# Designing a minibinder against a GrpB family protein

The target is a GrpB family protein.

Target sequence: MSSESGRNFGLGVGNKCVTLAVPNARWQEAYALEAAAIRKALGDISLDIQHIGSTSIPSIKAKPIIDIAVAVRRFDDGLACIRPMEEIGYCYVGTELVPDDHIFGRDIEGETRTHLVHIVEYNSTNWNRWLLFRDRLRAHPDLALAYEMLKIDLAGKYADNRAAYTASKKDFIEKVLAASGK

Starting binder sequence: QSPEEEAKEVFEEIKELVGDEPNSFAAMRKVLAIVKKLDLSPETKKAVIEMFAKEMGFDDFDFDSFGFFGV

Co-folded model of the target and the binder:
């Protein structure tokens, strides 16, 4: 089943997208190991490395994909990261999927995404928004639970209402980021 | 022909050209490289890229898929 889905670009990926794992302390360990490897590969090009995304929020289920943000001085310094990141197993995807984001990814055996690395300019909009969103969900268990429930709903209703649920996810994120008082 | 109709045709053609690429990051990189070479309007290129991002699950980042666009 899944091998046939791989030839059609989306059928196998959809199956993996609905699996959420319980919070796992091993995710922090996985992040720490990968961050050390990235720091070694990039040297002084990297100004800061941060655990982001749902696996960085210990109270909620998440897809077991480690999202990592790496800050560089200027956005175009991310181009100098391509070769070192490829040498430690990443594939450079480019900047076309998310504005102002050098996206790198790795998977194991072609169908399991394990890490996403986002190389961005320090203090850029992406950098600040990703950290603020993370920090607010870490500080507010009710928001973290609401986000978890929204993602569960999206996974359950993916095929017929994706555009509406994508809009709801965006709306939730914007409300979290716009709230005063942290 | 609308950009959306043209994008649908181009999407199917690129899908055939990329073939079986099990690494979704490598597949997306191939898609982006092909789209960059094509003589298409920016609107059509954006639509094609968005269709592939949805197909491959790249439009569901935790923080937001603000809009996938760099062509």
């Amino acid at each position: 089943m899944s091998s046939e889905s791989g030839r059609n670009f989306g059928l196998g990926v959809g199956n993996k997208c609905v699996t959420l794992a319980v919070p796992n302390a091993r995710w922090q360990e996985a992040y720490a190991l990968e961050a050390a490897a990235i720091r070694k590969a990039l040297g002084d090009i990297s100004l800061d490395i941060q655990h982001i995304g749902s696996t960085s929020i210990p109270s909620i289920k998440a897809k077991p994909i480690i999202d990592i943000a790496v800050a560089v001085r200027r956005f175009d310094d991310g181009l100098a990261c391509i070769r070192p990141m490829e040498e430690i197993g990443y594939c450079y995807v480019g900047t076309e999927l998310v504005p102002d984001d050098h996206i790198f990814g790795r998977d194991i055996e072609g169908e399991t995404r394990t890490h996403l690395v986002h190389i961005v300019e320090y203090n850029s909009t992406n950098w600040n928004r990703w950290l603020l969103f993370r920090d607010r969900l870490r500080a507010h268990p009710d928001l973290a639970l609401a986000y978890e429930m929204l993602k569960i709903d999206l996974a359950g209703k993916y095929a017929d209402n994706r555009a509406a649920y994508t809009a709801s996810k965006k709306d939730f994120i914007e409300k979290v980021l716009a709230a005063s008082g942290k | 022909q609308s950009p959306e109709e043209e994008a649908k045709e181009v999407f199917e053609e690129i899908k055939e050209l990329v073939g079986d690429e099990p690494n979704s990051f490598a597949a997306m990189r191939k898609v982006l490289a092909i789209v960059k070479k094509l003589d298409l309007s920016p609107e059509t290129k954006k639509a094609v890229i968005e269709m592939f991002a949805k197909e491959m699950g790249f439009d569901d980042f935790d923080f937001d898929s603000f809009g996938f666009f760099g062509v």

None of these binders has been made or assayed, so every structure and every effect on binding is a computed prediction.

## The binder's first loop and its surroundings

Q: What does D20E do to the starting binder?

A: Predicted affinity stays about level, and the parent sequence, the best design so far, is kept. Neither Asp nor the longer Glu holds a steady target contact from this loop. Elsewhere, binder Phe66 gains packing against target Phe133 and Ile173, to no evident benefit.

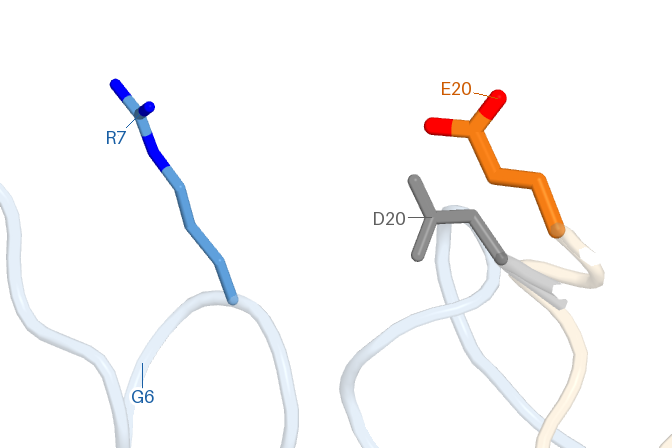
D20E near target Gly6 and Arg7, with the old side chain gray, the new one orange and target residues blue. In every panel, a dashed line is a polar contact in that particular model; the description keeps to bonds found in a majority of the models.

Q: How do S24L and G57S fare together?

A: They are predicted to be harmless, but offer no reason to replace the parent sequence. Binder position 24 trades a hydrogen bond to target Arg113 for nonpolar packing against it. As the pose shifts, position 57 loses its backbone hydrogen bond to that arginine, and binder Phe58 stops packing there.

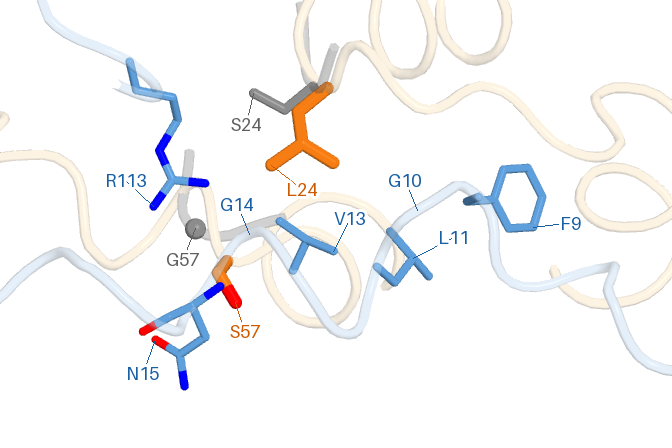
S24L and G57S with target residues including Gly14, Asn15 and Arg113.

## The binder's tail

Q: What follows from K15S with G70Y?

A: Binding is predicted to change little, so neither is kept. Position 15, in the binder's first helix, has no steady target contact either way. In the tail, Gly70 only grazes target Glu96, and Tyr70 only grazes Leu97 and Pro99, leaving its large ring little to do.

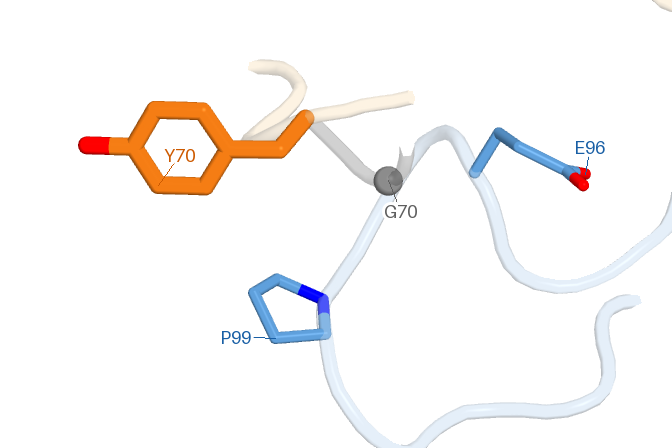
G70Y near target Glu96 and Pro99, with the old binder overlaid on the new pose.

Q: What about F66L, in the binder's fourth helix?

A: Predicted affinity holds steady, and the parent sequence stands. Phe66 rests against target Arg129, whereas the smaller Leu only brushes Val98, Arg129 and Trp130. A new salt bridge from binder Asp64 to target Lys169 may make up the difference.

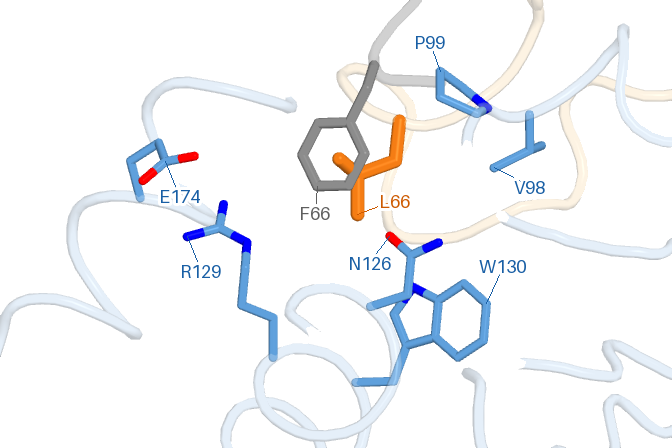
F66L among target residues including Val98, Arg129 and Trp130.

Q: What happens with G70N?

A: This mutation is predicted to strengthen binding, and the variant becomes the parent sequence. The contacts do not explain why: Asn, like Gly, hardly reaches target Glu96, and binder Phe66 loses its packing on target Arg129. Asn might restrain the flexible tail, though that is conjecture.

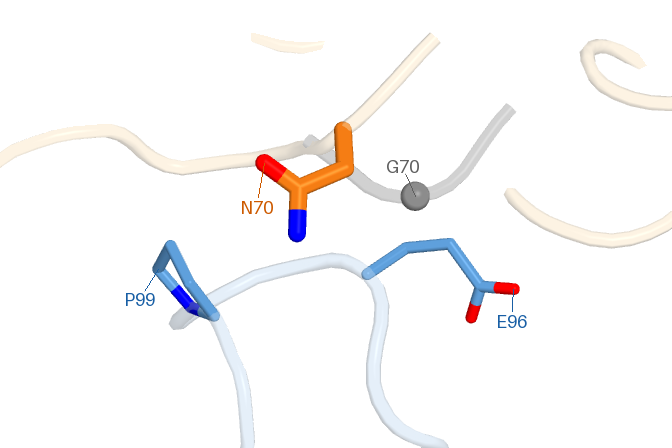
G70N beside target Glu96 and Pro99.

## The region around target Arg113

Q: What comes of F25H with A26I, in the binder's second helix?

A: Predicted affinity falls sharply, and the pair is discarded. Phe25 lies across target Cys91, Val93, Gly105, Arg106, Asp107, Arg113 and Leu116. His25 hydrogen-bonds to Arg113 but no longer packs against Arg106, Asp107 or Leu116, while position 26 only skims Cys91 as Ala or Ile. The pose moves, breaking the salt bridges of binder Asp59 and Asp60 to target Arg162 and Lys63. A smaller, polar ring probably suits this patch poorly, although Ile26 may share the blame.

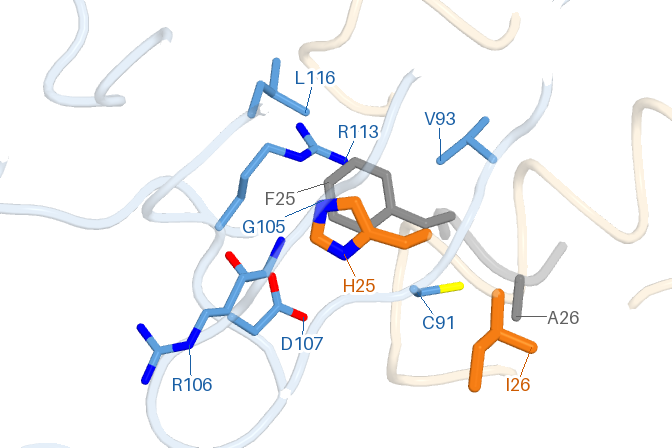
F25H and A26I with target residues including Cys91, Val93, Arg113 and Leu116.

Q: How does M56L, in the binder's third helix, compare?

A: It is predicted to be harmless, and the parent sequence is retained. Position 56 hydrogen-bonds to target Arg113 through its backbone, which Leu can do as well as Met. The pose shifts and binder Asp60 and Phe61 let go of target Lys169, with little net effect.

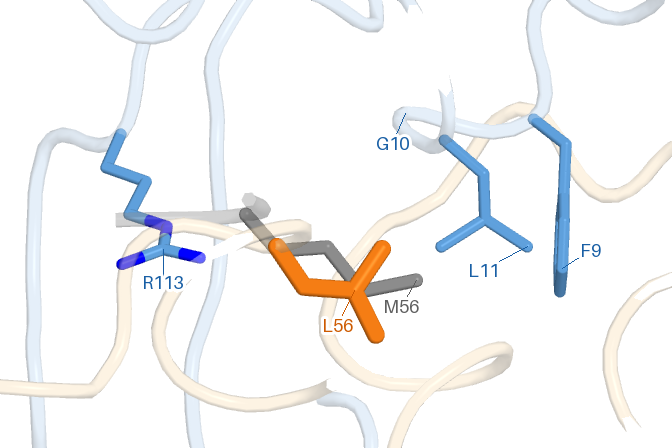
M56L near target Phe9, Gly10, Leu11 and Arg113.

## The binder's acidic and aromatic stretch

Q: What is the effect of F58H plus D62N?

A: Together they are predicted to weaken binding and are set aside. Binder His58 keeps Phe58's packing on target Arg113 and adds a hydrogen bond, but leaves Leu97. Binder Asp62 hydrogen-bonds to target Ser54 and Tyr147 and forms a salt bridge with Lys151; in the shifted pose, neutral Asn62 holds no steady contact. The carboxylate seems useful despite the like charge of target Asp67 nearby, but this variant cannot separate the two mutations.

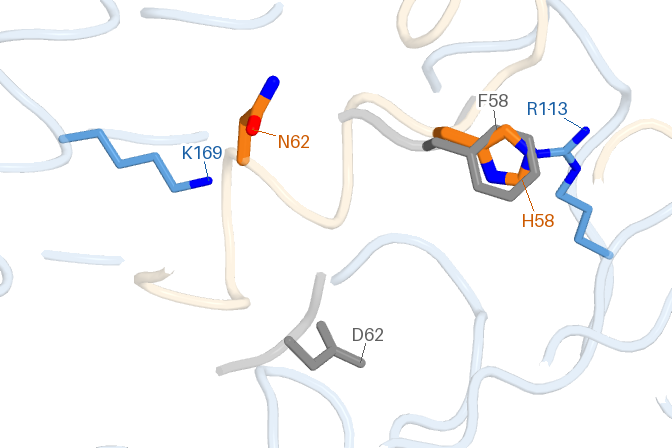
D62N and F58H with target Arg113 and Lys169, the old binder overlaid on the new pose.

Q: And F58L combined with F63G?

A: Predicted affinity is essentially unchanged, so the parent sequence stays. Binder position 58 moves from target Leu97 and Arg113 to Leu116. Gly63 gives up all of Phe63's packing against target Ile52, Asp67, His118 and Trp130. The pose rearranges and binder Phe66 finds target Leu97, which may partly compensate for the missing ring.

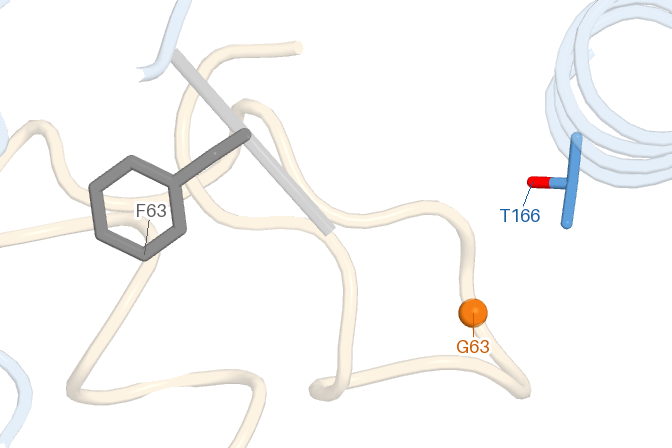
F63G near target Thr166, with the old binder overlaid on the new pose.

## The flanks of the interface

Q: Back in the binder's second helix, how do M28V and K36H perform?

A: The pair is predicted to be very harmful and is dropped. Met28 reaches target Val93 and Leu97, whereas short, branched Val scarcely meets Val93. His36 packs against and hydrogen-bonds to target Glu96, which Lys36 only grazed. However, the pose shifts, binder Leu32 loses Glu96, and binder Ser24 loses its hydrogen bonds to target Asn15 and Arg113. Lost nonpolar reach at position 28 is a plausible cause, though it is not tested alone.

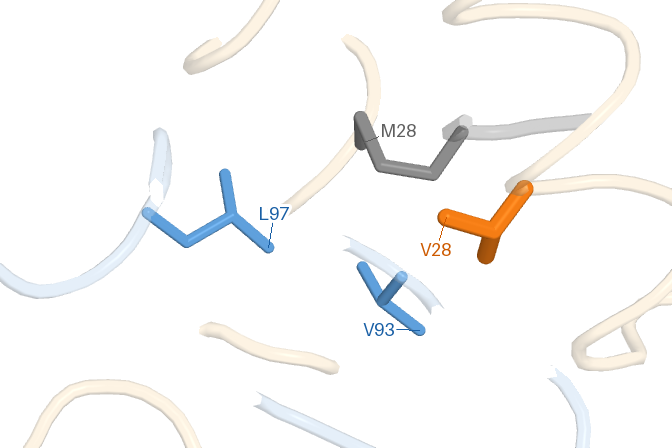
M28V facing target Val93 and Leu97.

Q: What does D59E do in the binder's acidic loop?

A: Predicted affinity falls, and Asp stays. Both side chains form a salt bridge with target Arg162, but with Glu the pose shifts. Binder Gly57 loses its backbone hydrogen bond to target Arg113, and binder Asp60 its salt bridge to Lys169. The extra methylene may keep the charge pair at the expense of the loop's placement.

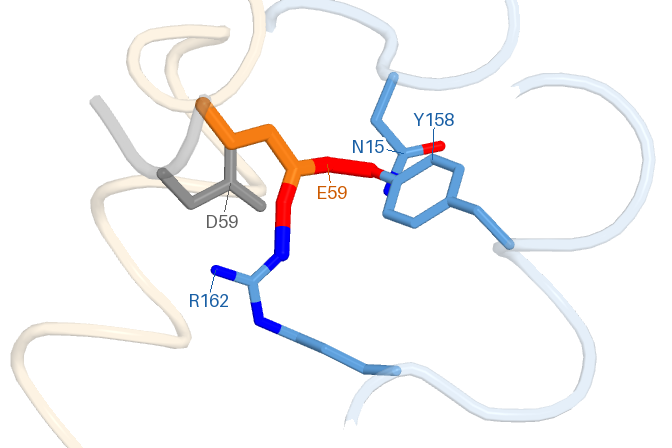
D59E with target Asn15, Tyr158 and Arg162.

Q: What happens at binder position 66 with F66M?

A: The mutation is predicted to be harmless, though it is not adopted. In this parent sequence Phe66 has no steady target contact, and Met only brushes target Pro99, Asn126, Arg129 and Glu174. As with Leu earlier, a nonpolar side chain without a ring seems adequate in this pose.

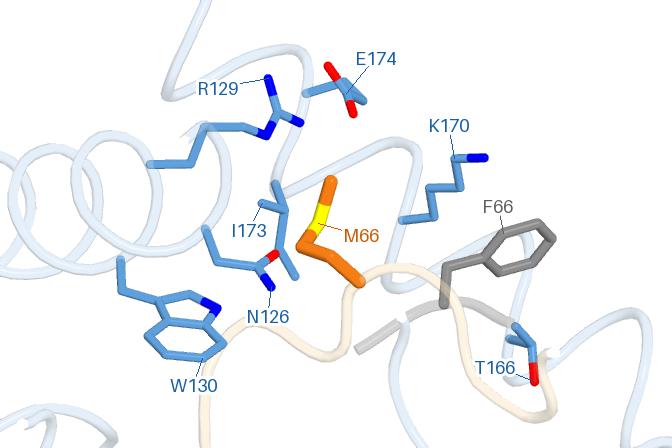
F66M among target residues including Asn126, Arg129 and Glu174.

## The binder's second helix and its partners

Q: How does L32M turn out?

A: It is predicted to weaken binding, so Leu remains. Met keeps Leu32's packing against target Glu96 and also reaches Leu97. Yet the pose moves, costing binder Asp60 its salt bridge to target Lys63 and binder Phe61 its backbone hydrogen bond to Lys169. A local gain apparently need not help the whole interface.

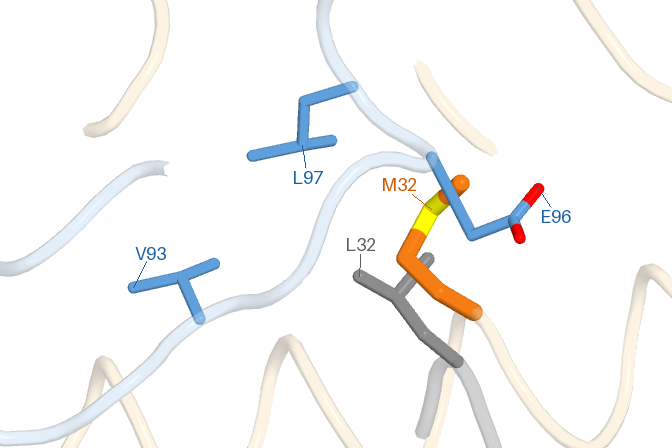
L32M beside target Val93, Glu96 and Leu97.

Q: What results from F25Y with F63W?

A: This variant is predicted to be harmful and is not carried forward. Binder Tyr25 keeps most of Phe25's packing and adds a hydrogen bond to the backbone of target Arg106. Binder Trp63 retains target His118 and gains Val98, but loses Ile52, Asp67 and Trp130. The pose shifts, and binder Asp59 and Asp60 part from target Arg162 and Lys169. Either enlarged side chain could be responsible.

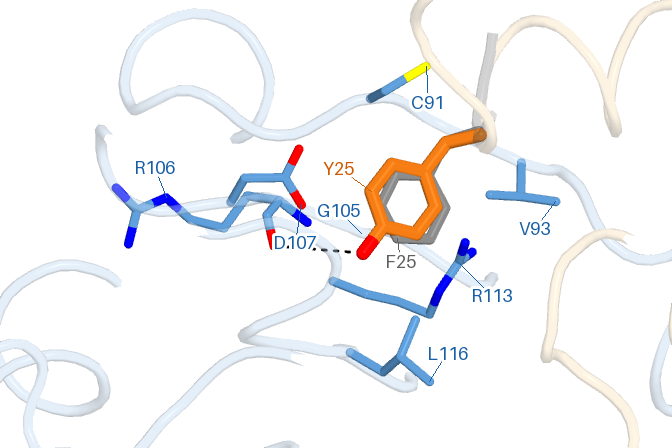
F25Y with target residues including Val93, Arg106, Arg113 and Leu116.

Q: Where do M28W and N70K lead?

A: Predicted affinity falls, leaving the parent sequence in place. Binder Trp28 packs against target Val93 and Leu97, as Met does, and adds a hydrogen bond to the Val93 backbone. Lys70, like Asn70, hardly meets target Glu96. These contacts do not explain the decline, though binder Ser24 and Asp60 lose their links to target Asn15 and Lys169. Giving up the helpful Asn70 may contribute.

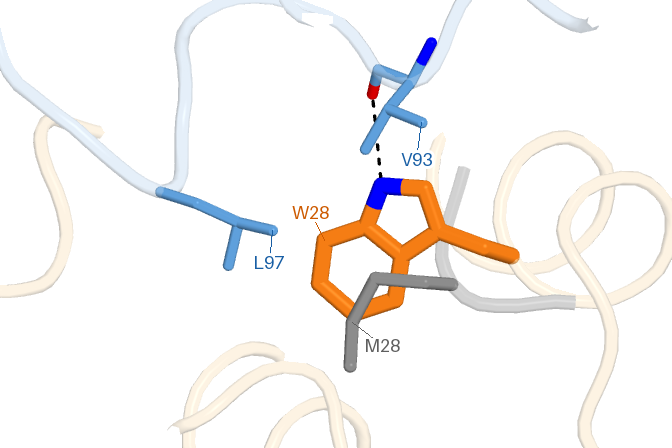
M28W against target Val93 and Leu97.

Q: What do R29K and D64W do together?

A: They are predicted to strengthen binding greatly, and this variant becomes the parent sequence. Both new side chains make only glancing contacts. Binder position 29 stops packing against target Tyr92. Position 64 gives up a salt bridge to target Arg129 and packing on Ile173, but escapes the like charge of Glu174. In the new pose, binder Lys36 forms a salt bridge with target Glu96, and binder Phe61 packs against Ile65 and Arg113. The benefit may come from this reseating, and neither mutation can be credited alone.

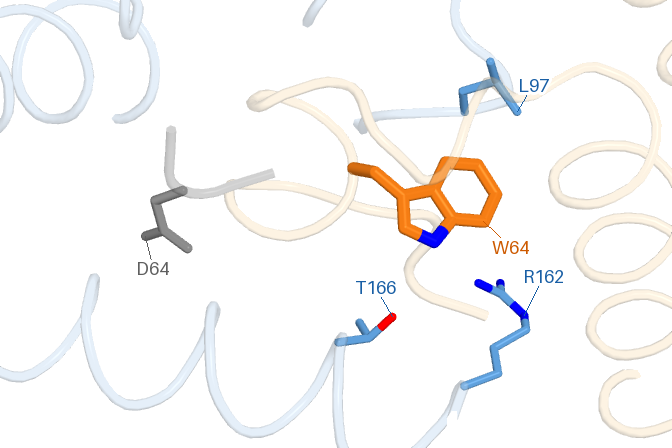
D64W with target Leu97, Arg162 and Thr166, the old binder overlaid on the new pose.

## The binder's third helix and the stretch beyond

Q: What is the consequence of F52E?

A: Predicted affinity falls steeply, and Phe stays. Neither side chain holds a steady target contact, yet the pose changes: binder Leu32, Phe61 and Asp62 lose their packing on target Glu96, Arg113 and Trp130, respectively. Phe52 may support the binder's own core, where a charge would be costly.

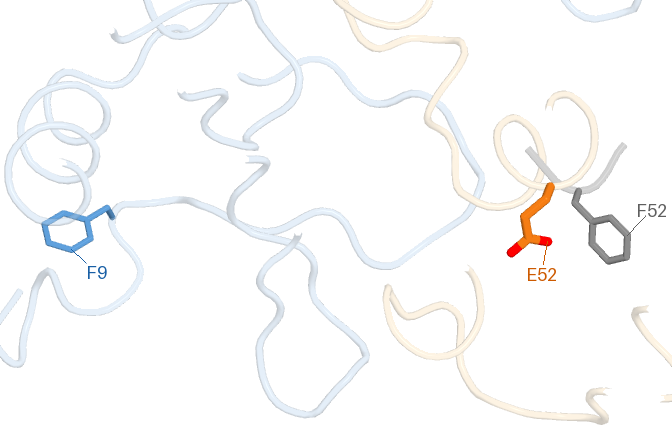
F52E near target Phe9.

Q: How does F61I fare alongside D62P?

A: The combination is predicted to be severely harmful and is rejected. Binder Phe61 packs against target Ile65, Arg113 and Leu116, whereas Ile only skims Asp67. Pro62 has no carboxylate and loses Asp62's hydrogen bonds to target Ser54 and Tyr147. The pose shifts, and binder Phe63 leaves target Leu97, Val98 and Ile103. Proline may also distort the backbone, but the two mutations' effects cannot be separated.

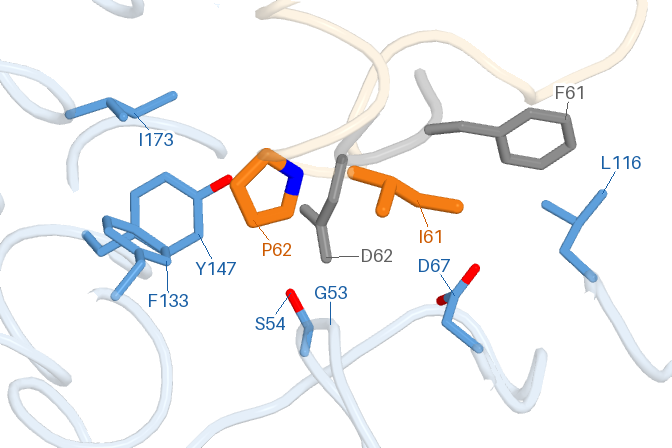
D62P and F61I with target residues including Ser54, Asp67, Leu116 and Tyr147.

## What this target wants from a binder

The best design carries R29K, D64W and G70N. It is predicted to bind far more strongly than the starting binder, with a confidently modelled interface.

Final binder sequence: QSPEEEAKEVFEEIKELVGDEPNSFAAMKKVLAIVKKLDLSPETKKAVIEMFAKEMGFDDFDFWSFGFFNV

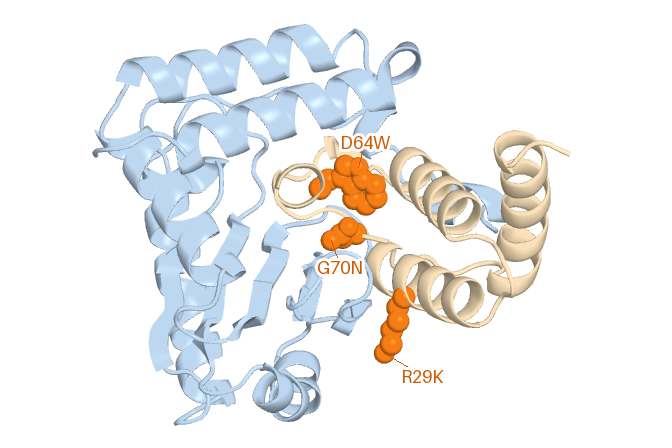
The final complex, with the target pale blue, the binder pale orange and the side chains that differ from the start as orange spheres.

The predictions favor nonpolar packing from the binder's second helix: Phe25 on the target patch around Val93, Gly105 and Leu116, Met28 on Val93, and Leu32 on Glu96 and Leu97. They also favor Phe61 against target Ile65, Arg113 and Leu116. Binder Phe63 and Phe66 pack extensively around target Trp130 in the final model, although earlier parent sequences tolerate their replacement.

Among polar contacts, the predictions favor short acidic side chains, with binder Asp59 at target Arg162, Asp60 at Lys63, and Asp62 at Ser54 and Tyr147. Binder Lys36 complements target Glu96. Asn70 and the pairing of Lys29 with Trp64 are worth keeping, although their own contacts explain little.

The predictions argue against a charge at binder position 52 and against lengthening Asp59 or Leu32. Replacing Phe25, Met28, Phe61 or Asp62 also looks risky, though each is changed only alongside another mutation. Above all, an added hydrogen bond or packing contact can accompany weaker predicted binding when contacts elsewhere are lost.